Antibody Fv substitutions against NrdH-redoxin

The target is NrdH-redoxin from the Asgard group.

Target sequence (residues named without a prefix): MKVEVYTAPEDPNSDQLKEFLENRGVNYEEKCVVTQPELFDELVGRTGQGSVPACIVEGDIFVGFDSRVKRRLTQALDNNR

Starting Fv (heavy chain H: and light chain L:, each numbered sequentially): VH: QVQLVQSGAEVKKPGSSVKVSCKASGGNSGFILLSWVRQAPGQGLEWMGWIISASGRANYAQKFQGRVIITADESSNTAYMELNSLKSEDTAVYYCAKSEWLSDDDQGTSDLISFVIWGQGTMVTVSS VL: DIVLTQTPLSLPVSLGDQASISCRSSQSLVNNNGNNLLHWYLQKPGQSPKLLIYKASNRFSGVPDRFSGSGSGTDFTLKISRVEAEDLGVYFCSQDYSFPQYTFGAGTKLELK

Predicted complex (target, then binder):
């Protein structure tokens, strides 16, 4: 299962998404758009916007991390186990 | 506390070019996305273009396409805006403005918001 | 291009008045996450613009709570509950919805009667 996470440092929403994935034992590739600025171009190209965090599970795109996104993301992670 | 410091005022003749610099300094002074915005005397704000410093990728407002070149030097945290074929209507204050990540507790996102930190402006006067 | 239409272009007030400034977009500024990508700036005389409100309703750091933003989609409002002398200047709206292209409204001048 391929999981990619776009983040920015010192962003609580990015931190919460990473913690959520780690608590579920999900391996992911972190793409910090500040430390590797070329990843900002990639983020915009894939999501259509310059928002963090963003999570991509087997090509399915999840932008932000609130209760609605958490529910949708949980289902996507369970469906791809 | 990032500050944007721009180069000094310039007086130019029609048909010439101007190159304005914008240096980010202080705090964590790098930038991901930096815009140039101009303001003619007594007029509103007009976005000219932006640059992503790491890739060198720039995008320009249609009005300025072909006349403006925006570049960056990552090693010095400095961006440049060059405007060619100057006309009297290009007389304006030219600002650089840095994007920043701003969060929204209600939305679960942080967005790269344009025009958060502004330089002091550079007056460019085009006269014969 | 997304056109932002501000009304009024000039707003004469007395200190202590409530002020209301409108910004209307030629198309919806709501992204897929429900964010309204419309922002407000104040440019005081002789100064660079400063961010006041981002994403329609969020006050930027240090902005007094007499400033509030509201609206969604195409119609947005900036309100000042009690105008103070330091609030005088030109107010601009801007949008990042049409990335990679950005636009500004024409401005609303808040000035003393």
């Amino acid at each position: 299962m391929k999981v990619e996470v776009y983040t920015a440092p010192e962003d609580p929403n990015s931190d919460q998404l990473k913690e959520f994935l780690e608590n579920r034992g999900v391996n992911y590739e972190e793409k910090c758009v500040v430390t590797q600025p070329e990843l900002f171009d990639e983020l915009v190209g894939r999501t259509g916007q310059g928002s963090v965090p963003a999570c991509i599970v087997e090509g399915d795109i999840f932008v932000g991390f609130d209760s609605r996104v958490k529910r949708r993301l949980t289902q996507a992670l369970d469906n791809n186990r | 506390q990032v500050q944007l410091v721009q180069s000094g005022a310039e007086v130019k003749k029609p048909g010439s070019s101007v190159k304005v610099s914008c240096k980010a300094s202080g705090g964590n002074s790098g930038f991901i996305l930096l815009s140039w915005v101009r303001q003619a005397p007594g007029q509103g704000l007009e976005w000219m273009g932006w640059i992503i410093s790491a890739s060198g990728r720039a995008n320009y407002a249609q009005k300025f396409q072909g006349r403006v070149i925006i570049t960056a030097d990552e090693s010095s945290n400095t961006a440049y805006m060059e405007l060619n074929s100057l006309k009297s209507e290009d007389t304006a204050v030219y600002y650089c403005a840095k994007s920043e990540w701003l969060s929204d507790d209600d939305q679960g996102t942080s967005d790269l918001i344009s025009f958060v930190i502004w330089g002091q402006g550079t007056m460019v006067t085009v006269s014969s | 291009d997304i056109v932002l239409t501000q009304t009024p272009l000039s707003l004469p007030v007395s200190l202590g008045d409530q002020a209301s400034i409108s910004c209307r977009s030629s198309q919806s500024l709501v992204n897929n996450n429900g964010n309204n990508l419309l922002h407000w700036y104040l440019q005081k005389p002789g100064q660079s613009p400063k961010l006041l409100i981002y994403k329609a309703s969020n006050r930027f750091s240090g902005v007094p709570d007499r400033f509030s933003g509201s609206g969604s989609g195409t119609d947005f409002t900036l309100k000042i509950s009690r105008v103070e002398a330091e609030d005088l200047g030109v107010y601009f709206c801007s949008q990042d919805y049409s990335f990679p292209q950005y636009t500004f409204g024409a401005g609303t001048k808040l000035e003393l009667k």

Every structure and effect described comes from a prediction model's assessment of the interface, not from measurement.

Trial 1. Changing H:Ile52 to Thr, H:Gly108 to Leu, H:Ser110 to Tyr and H:Asp111 to Ile makes the starting design far less likely to bind, by the model. Originally, the three CDR-H3 residues hydrogen-bond to target Asp11, Asn13, Ser51, Val52 and Phe65, while H:Ile52 grazes Pro37. The variant cannot be placed reliably. Bulkier side chains may disrupt that network, but no single substitution can be blamed, and the starting design stays.

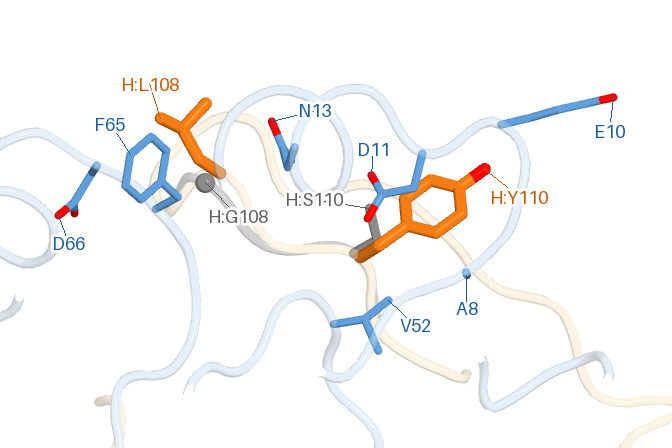
H:Gly108 to Leu and H:Ser110 to Tyr near Asp11, Asn13, Val52 and Phe65, with old side chains gray, new ones orange and target residues blue. Only one of the repeated predictions is pictured each time, with dashes for its possible hydrogen bonds; the discussion ignores those that don't recur across predictions.

Trial 2. With H:Ser103 to His and L:Phe99 to Ile, the design underperforms in silico, and neither is kept. H:His103 turns a glancing contact with target Asn13 into a hydrogen bond, and L:Asn33 gains one to Gln49. In CDR-L3, isoleucine still lies against target Phe40. Losing the pairing of aromatic rings may cost more than the new bonds return.

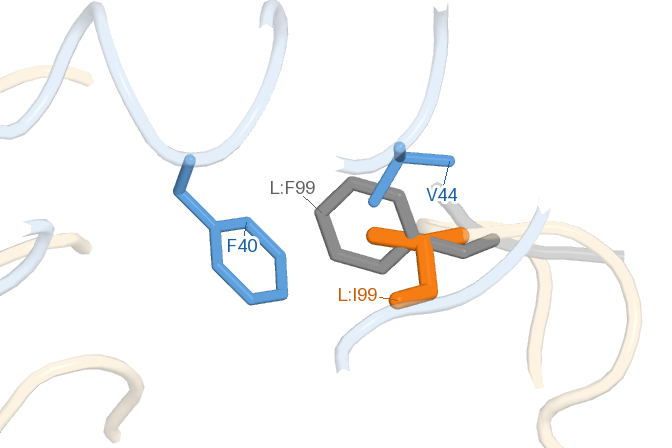
L:Phe99 to Ile beside target Phe40 and Val44, with the old binder laid onto the new pose.

Trial 3. After H:Gly108 to Met and L:Asn32 to Ser, the design is predicted to bind more tightly. The glycine offers only backbone hydrogen bonds, to target Asn13 and Phe65. Methionine instead lays a flexible, nonpolar side chain against Phe65 and Asp66, while H:Gln107 takes over the backbone bond to Phe65. In CDR-L1, L:Ser32 bonds to the backbone of target Thr47, and L:Asn31 to Gln49. Either site could explain the gain, and both substitutions carry forward.

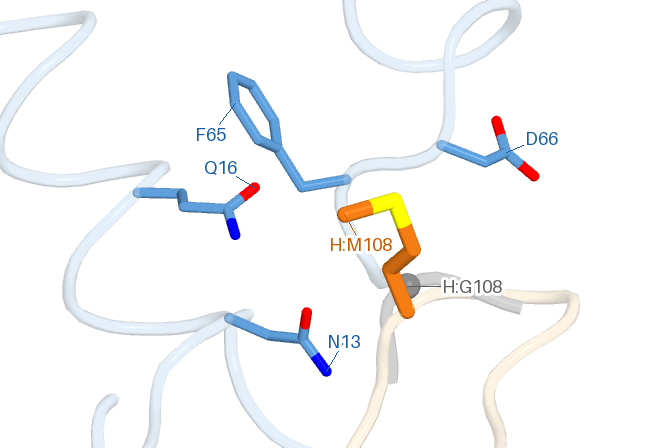
H:Gly108 to Met among target Asn13, Gln16, Phe65 and Asp66.

Trial 4. Substituting H:Ser110 to Gly and H:Leu112 to Trp leaves the modelled interaction far weaker than in the best design so far. H:Ser110 normally bonds to target Asp11 and Val52, while H:Leu112 rests on Phe40 and pairs its backbone with Gly50. No dependable pose emerges. Glycine may loosen the loop, or tryptophan may crowd Phe40, and both are dropped.

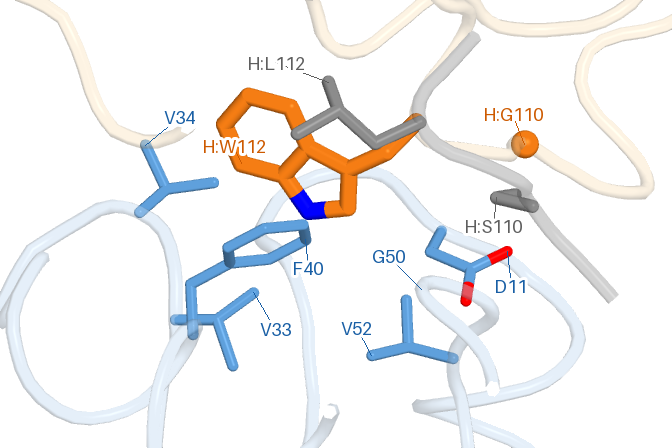
H:Leu112 to Trp and H:Ser110 to Gly near target Asp11, Phe40, Gly50 and Val52.

Trial 5. The variant with H:Gly30 to Asn and H:Asp106 to Glu outperforms the best design so far in silico and replaces it. Position H:30 has no consistent target contact before or after, and either acid at H:106 only brushes target Asp66. The contacts do not explain this gain.

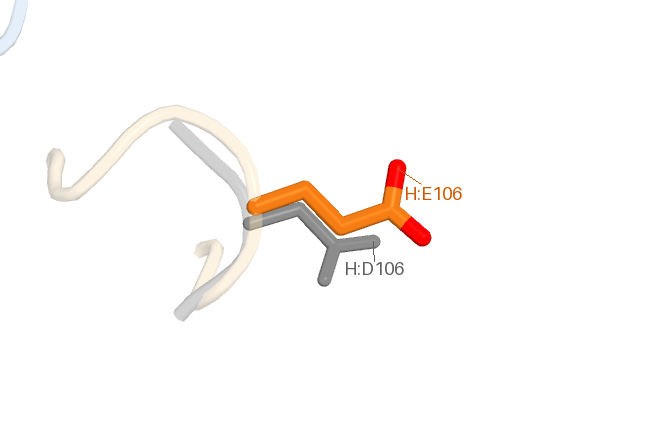
H:Asp106 to Glu, with no target residue close enough to be drawn.

Trial 6. Together, H:Ser53 to Gly, H:Ala54 to Gly, H:Thr109 to Met and H:Ser110 to Leu strengthen the modelled interaction, and all are retained. H:Met109 covers target Val63 and Gly64, where threonine meets Ser51 and Val63. H:Leu110 trades the hydrogen bond to Asp11 for packing and keeps the backbone bond to Val52. Target Pro37 loses H:Ala54 but gains H:Ile32 and a faint touch from H:Gly53, and H:Met108 adds a backbone bond to Phe65. Greater nonpolar coverage plausibly helps, though the credit belongs to the group.

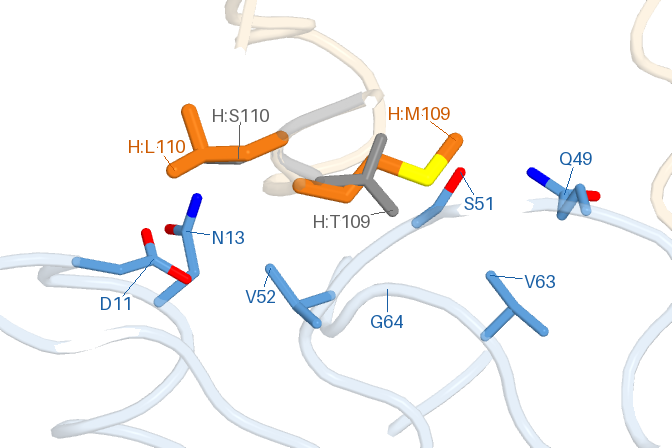
H:Thr109 to Met and H:Ser110 to Leu near target Asp11, Ser51, Val52, Val63 and Gly64.

Trial 7. With H:Ile52 to Glu and H:Leu112 to Phe, predicted binding is much weaker, so the trial 6 design stands. The original side chains sit on Pro37 and Phe40 in a target helix, and the variant has no trustworthy pose. Glutamate may be repelled by nearby Glu38 and Asp41, or a rigid ring may not fit where leucine does.

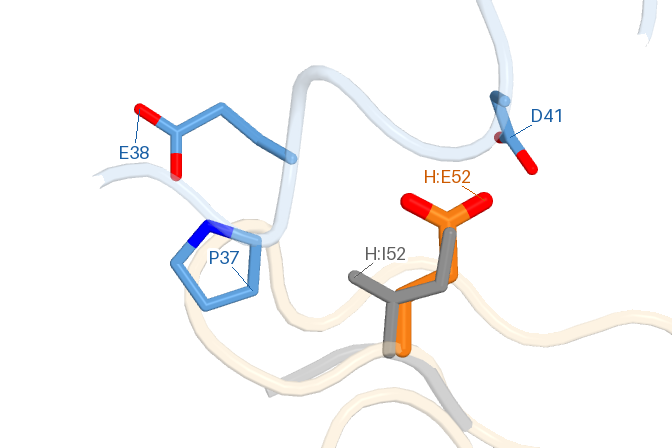
H:Ile52 to Glu near target Pro37, Glu38 and Asp41, with the variant laid onto the earlier design's pose.

Trial 8. Changing H:Phe31 to Arg and H:Leu110 to Asn makes binding far less likely, by the model, and both are discarded. Neither residue at H:31 engages the target steadily. H:Asn110 keeps the backbone bond to Val52 and hydrogen-bonds to Asp11, yet H:Trp101 loses Val34 and H:Met108 loses Asn13. Leucine's packing may support the surrounding loop better than a polar bond does, although an indirect effect of the arginine remains possible.

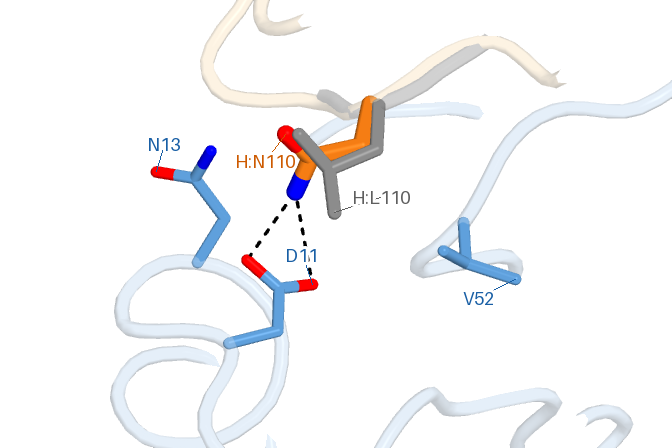
H:Leu110 to Asn beside target Asp11, Asn13 and Val52.

Trial 9. H:Met108 to Tyr with L:Asn33 to Leu leaves the modelled interaction about the same, and neither is adopted. Tyrosine reproduces methionine's packing against target Asn13, Phe65 and Asp66, along with its backbone bonds. Leucine meets Gln49 and Val63 as asparagine does, and H:Met109 adds contact with Ser51. Both substituted positions seem to allow some variety when their contacts survive.

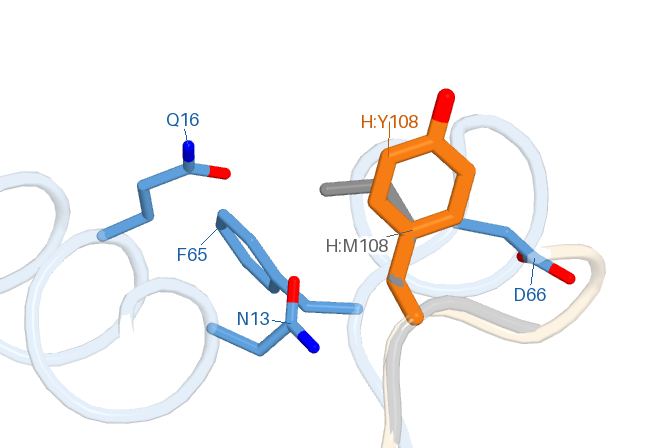
H:Met108 to Tyr among target Asn13, Gln16, Phe65 and Asp66.

Trial 10. A design carrying H:Ile32 to Leu and H:Trp101 to Phe is predicted to bind more weakly and is set aside. Isoleucine spans target Val34, Pro37 and Phe40, whereas leucine reaches only Pro37. Phenylalanine retains tryptophan's partners, Val33, Val34 and Val52. Elsewhere, H:Leu33 leaves Phe40 and H:Met108 loses its bond to Asn13. This hydrophobic patch appears sensitive to branching, ring size or both.

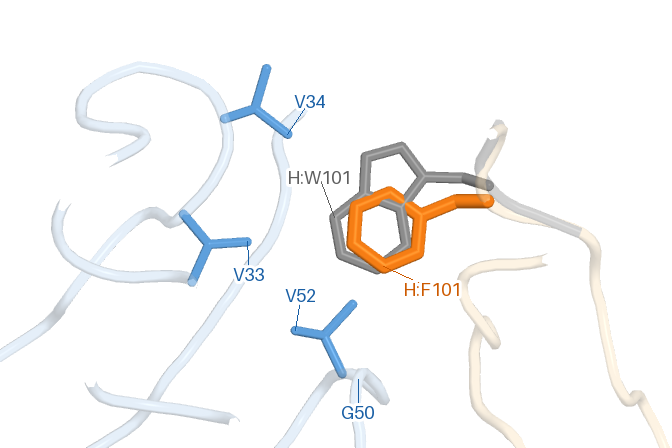
H:Trp101 to Phe near target Val33, Val34, Gly50 and Val52.

Trial 11. After H:Gly54 to Asn and L:Asn33 to Glu, predicted binding is essentially unchanged, and the best design so far stays. Position H:54 makes no lasting contact either way. L:Glu33 keeps target Val63 but gives up Gln49, suggesting that this particular packing contact is dispensable.

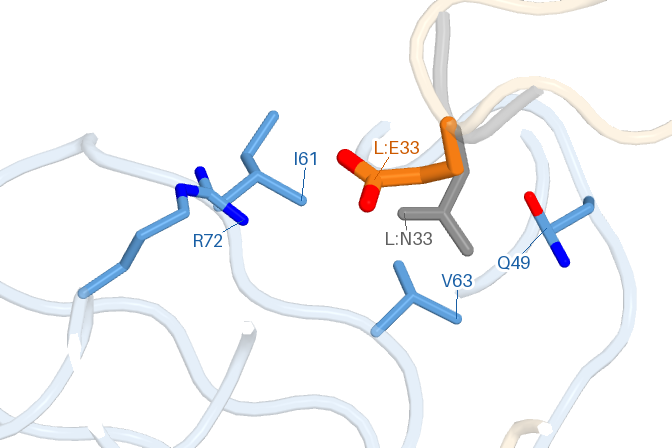
L:Asn33 to Glu near target Gln49, Ile61, Val63 and Arg72.

Trial 12. Pairing H:Gly54 to Asn with L:Asn31 to Asp gives a design that underperforms in silico and is not kept. H:Asn54 again has no steady partner, L:Asp31 preserves the hydrogen bond to target Gln49, and H:Met109 gains Ser51, so the contacts reveal no loss. Since H:Asn54 is tolerated in trial 11, the new negative charge at L:31 is the likelier cause.

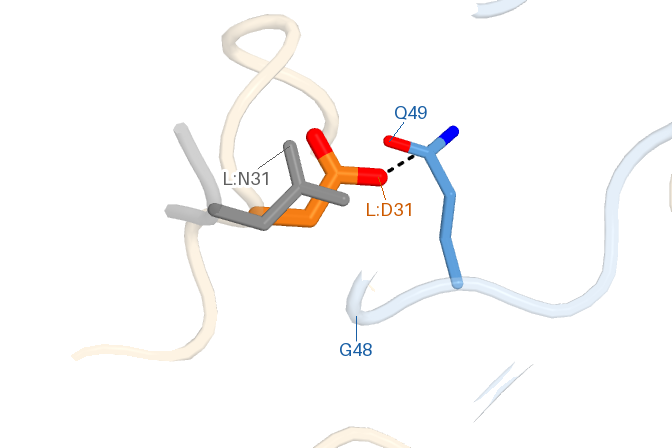
L:Asn31 to Asp beside target Gly48 and Gln49.

Trial 13. With H:Ile32 to Leu, H:Met108 to Gly, H:Leu110 to Gln and L:Gln101 to Asn, the modelled interaction gets far weaker, and none carries forward. H:Leu32 again reaches only target Pro37. H:Gly108 keeps its backbone bonds but has no side chain to cover Asn13, Phe65 and Asp66. H:Gln110 adds a hydrogen bond to Asp11, while L:101 stays uninvolved. Neighbouring contacts with Val34, Phe40 and Phe65 also disappear, so reduced packing probably outweighs the added bond.

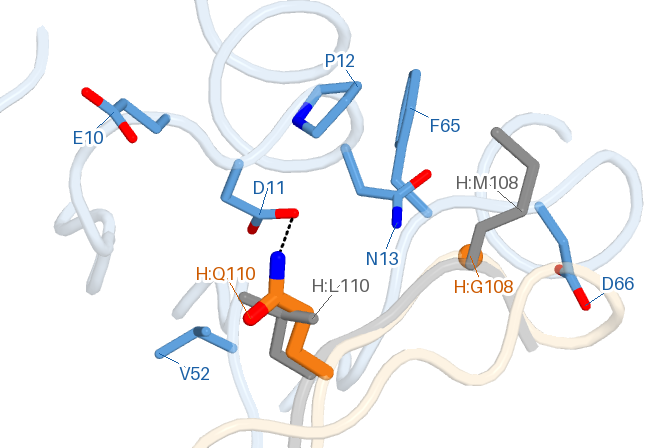
H:Met108 to Gly and H:Leu110 to Gln near target Asp11, Asn13, Val52, Phe65 and Asp66.

Trial 14. H:Gly53 to Leu and H:Glu106 to Asn make the design much less likely to bind, by the model, and are dropped. The original residues only skim the target, H:Gly53 at Pro37 and Glu38 and H:Glu106 at Asp66, and just the touch on Pro37 remains. Despite new contacts with Gln49 and Gly50, H:Leu33 loses Phe40, H:Trp101 loses Val34 and H:Gln107 loses its bond to Phe65. The harm seems indirect, perhaps through altered loop shape.

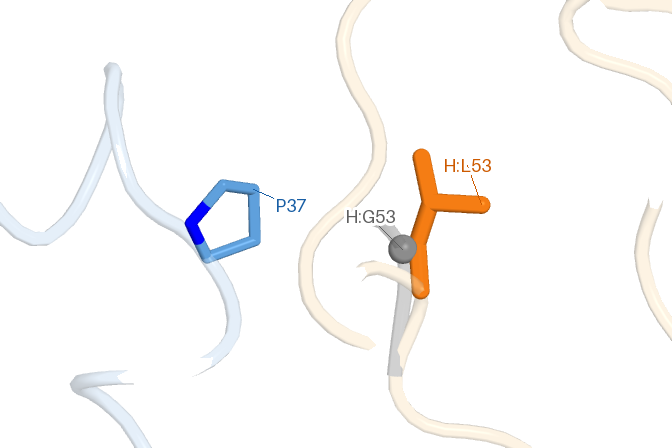
H:Gly53 to Leu beside target Pro37.

Trial 15. The variant with H:Gln107 to Val and H:Met108 to Asn underperforms by a wide margin in silico and is rejected. H:Val107 lacks the backbone bond to target Phe65. H:Asn108 gains a hydrogen bond to Asp66 but loses its hold on Asn13 and its packing against Phe65. Other contacts rearrange, and L:Asn31 releases Gln49. A short polar side chain may cover this surface poorly, and branched valine may distort the adjoining backbone.

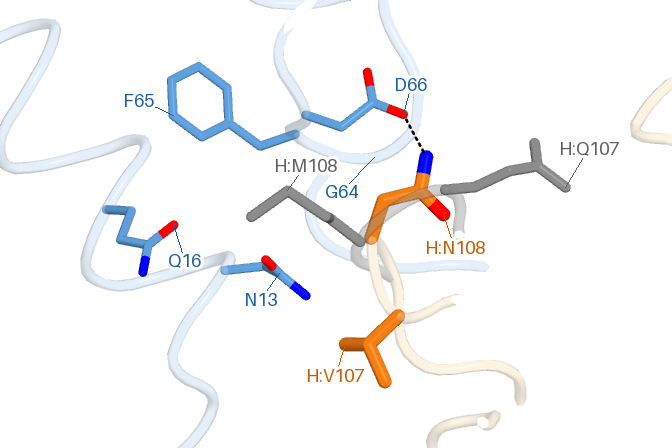
H:Met108 to Asn and H:Gln107 to Val near target Asn13, Gly64, Phe65 and Asp66.

Trial 16. After H:Ser55 to Thr and H:Leu112 to Arg, the design is predicted to bind far more weakly, and neither is kept. Beforehand, H:Ser55 lies against target Glu38 and H:Leu112 against Phe40; afterwards, the model finds no convincing placement. A long, charged side chain probably suits the Phe40 site poorly, though threonine may contribute.

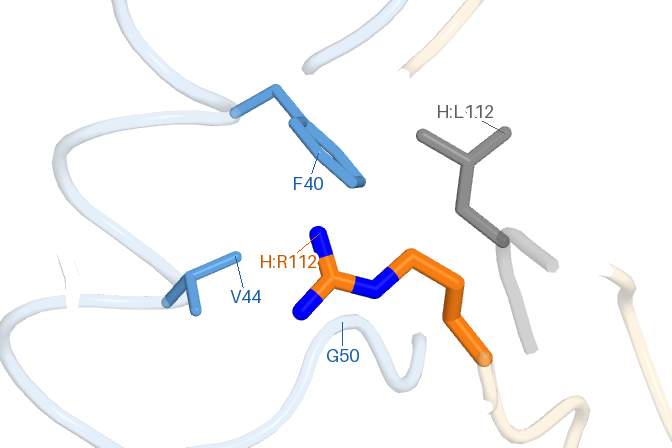
H:Leu112 to Arg near target Phe40, Val44 and Gly50.

The best design overall is that of trial 6, which also carries the substitutions from trials 3 and 5. Its interface is confidently modelled, and it is predicted to bind far more tightly than the start.

Final Fv: VH: QVQLVQSGAEVKKPGSSVKVSCKASGGNSNFILLSWVRQAPGQGLEWMGWIIGGSGRANYAQKFQGRVIITADESSNTAYMELNSLKSEDTAVYYCAKSEWLSDDEQMMLDLISFVIWGQGTMVTVSS VL: DIVLTQTPLSLPVSLGDQASISCRSSQSLVNSNGNNLLHWYLQKPGQSPKLLIYKASNRFSGVPDRFSGSGSGTDFTLKISRVEAEDLGVYFCSQDYSFPQYTFGAGTKLELK

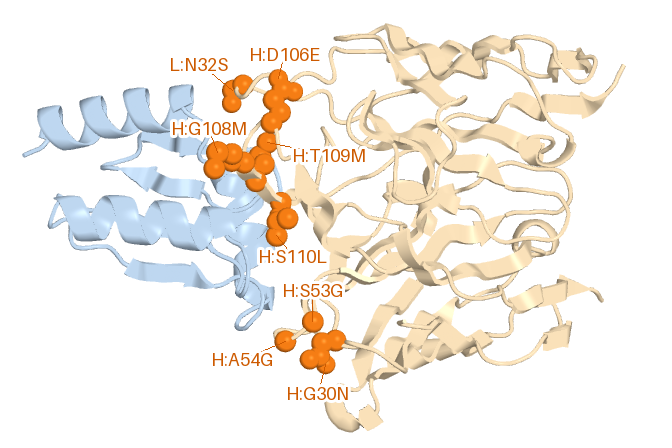
The whole final complex, with the target pale blue, the binder pale orange and side chains that differ from the start as orange spheres.

The predictions favor a CDR-H3 that pairs its backbone with target Gly50, Val52 and Phe65 and covers the adjacent surface with sizeable side chains: Met or Tyr at H:108, Met at H:109 and Leu at H:110. Around target Val34, Pro37 and Phe40, they favor closely fitted hydrophobic residues, namely H:Ile32, H:Leu33, H:Ile52, H:Trp101, H:Leu112 and L:Phe99. Polar support comes from neutral L:Asn31 at Gln49, H:Asp111 at Ser51 and a salt bridge from H:Arg57 to Asp41 that no trial probes.

Because substitutions always come in groups, preferences at single positions remain inferences. The clearest warning is against enlarging H:Leu112, since every variant that does so loses a reliable pose. The predictions also argue against Gly or Asn at H:108, amides at H:110, leucine at H:32 or H:53, and negative charge at H:52 or L:31. Overall, they favor keeping packing and backbone pairing over trading either for another side-chain hydrogen bond.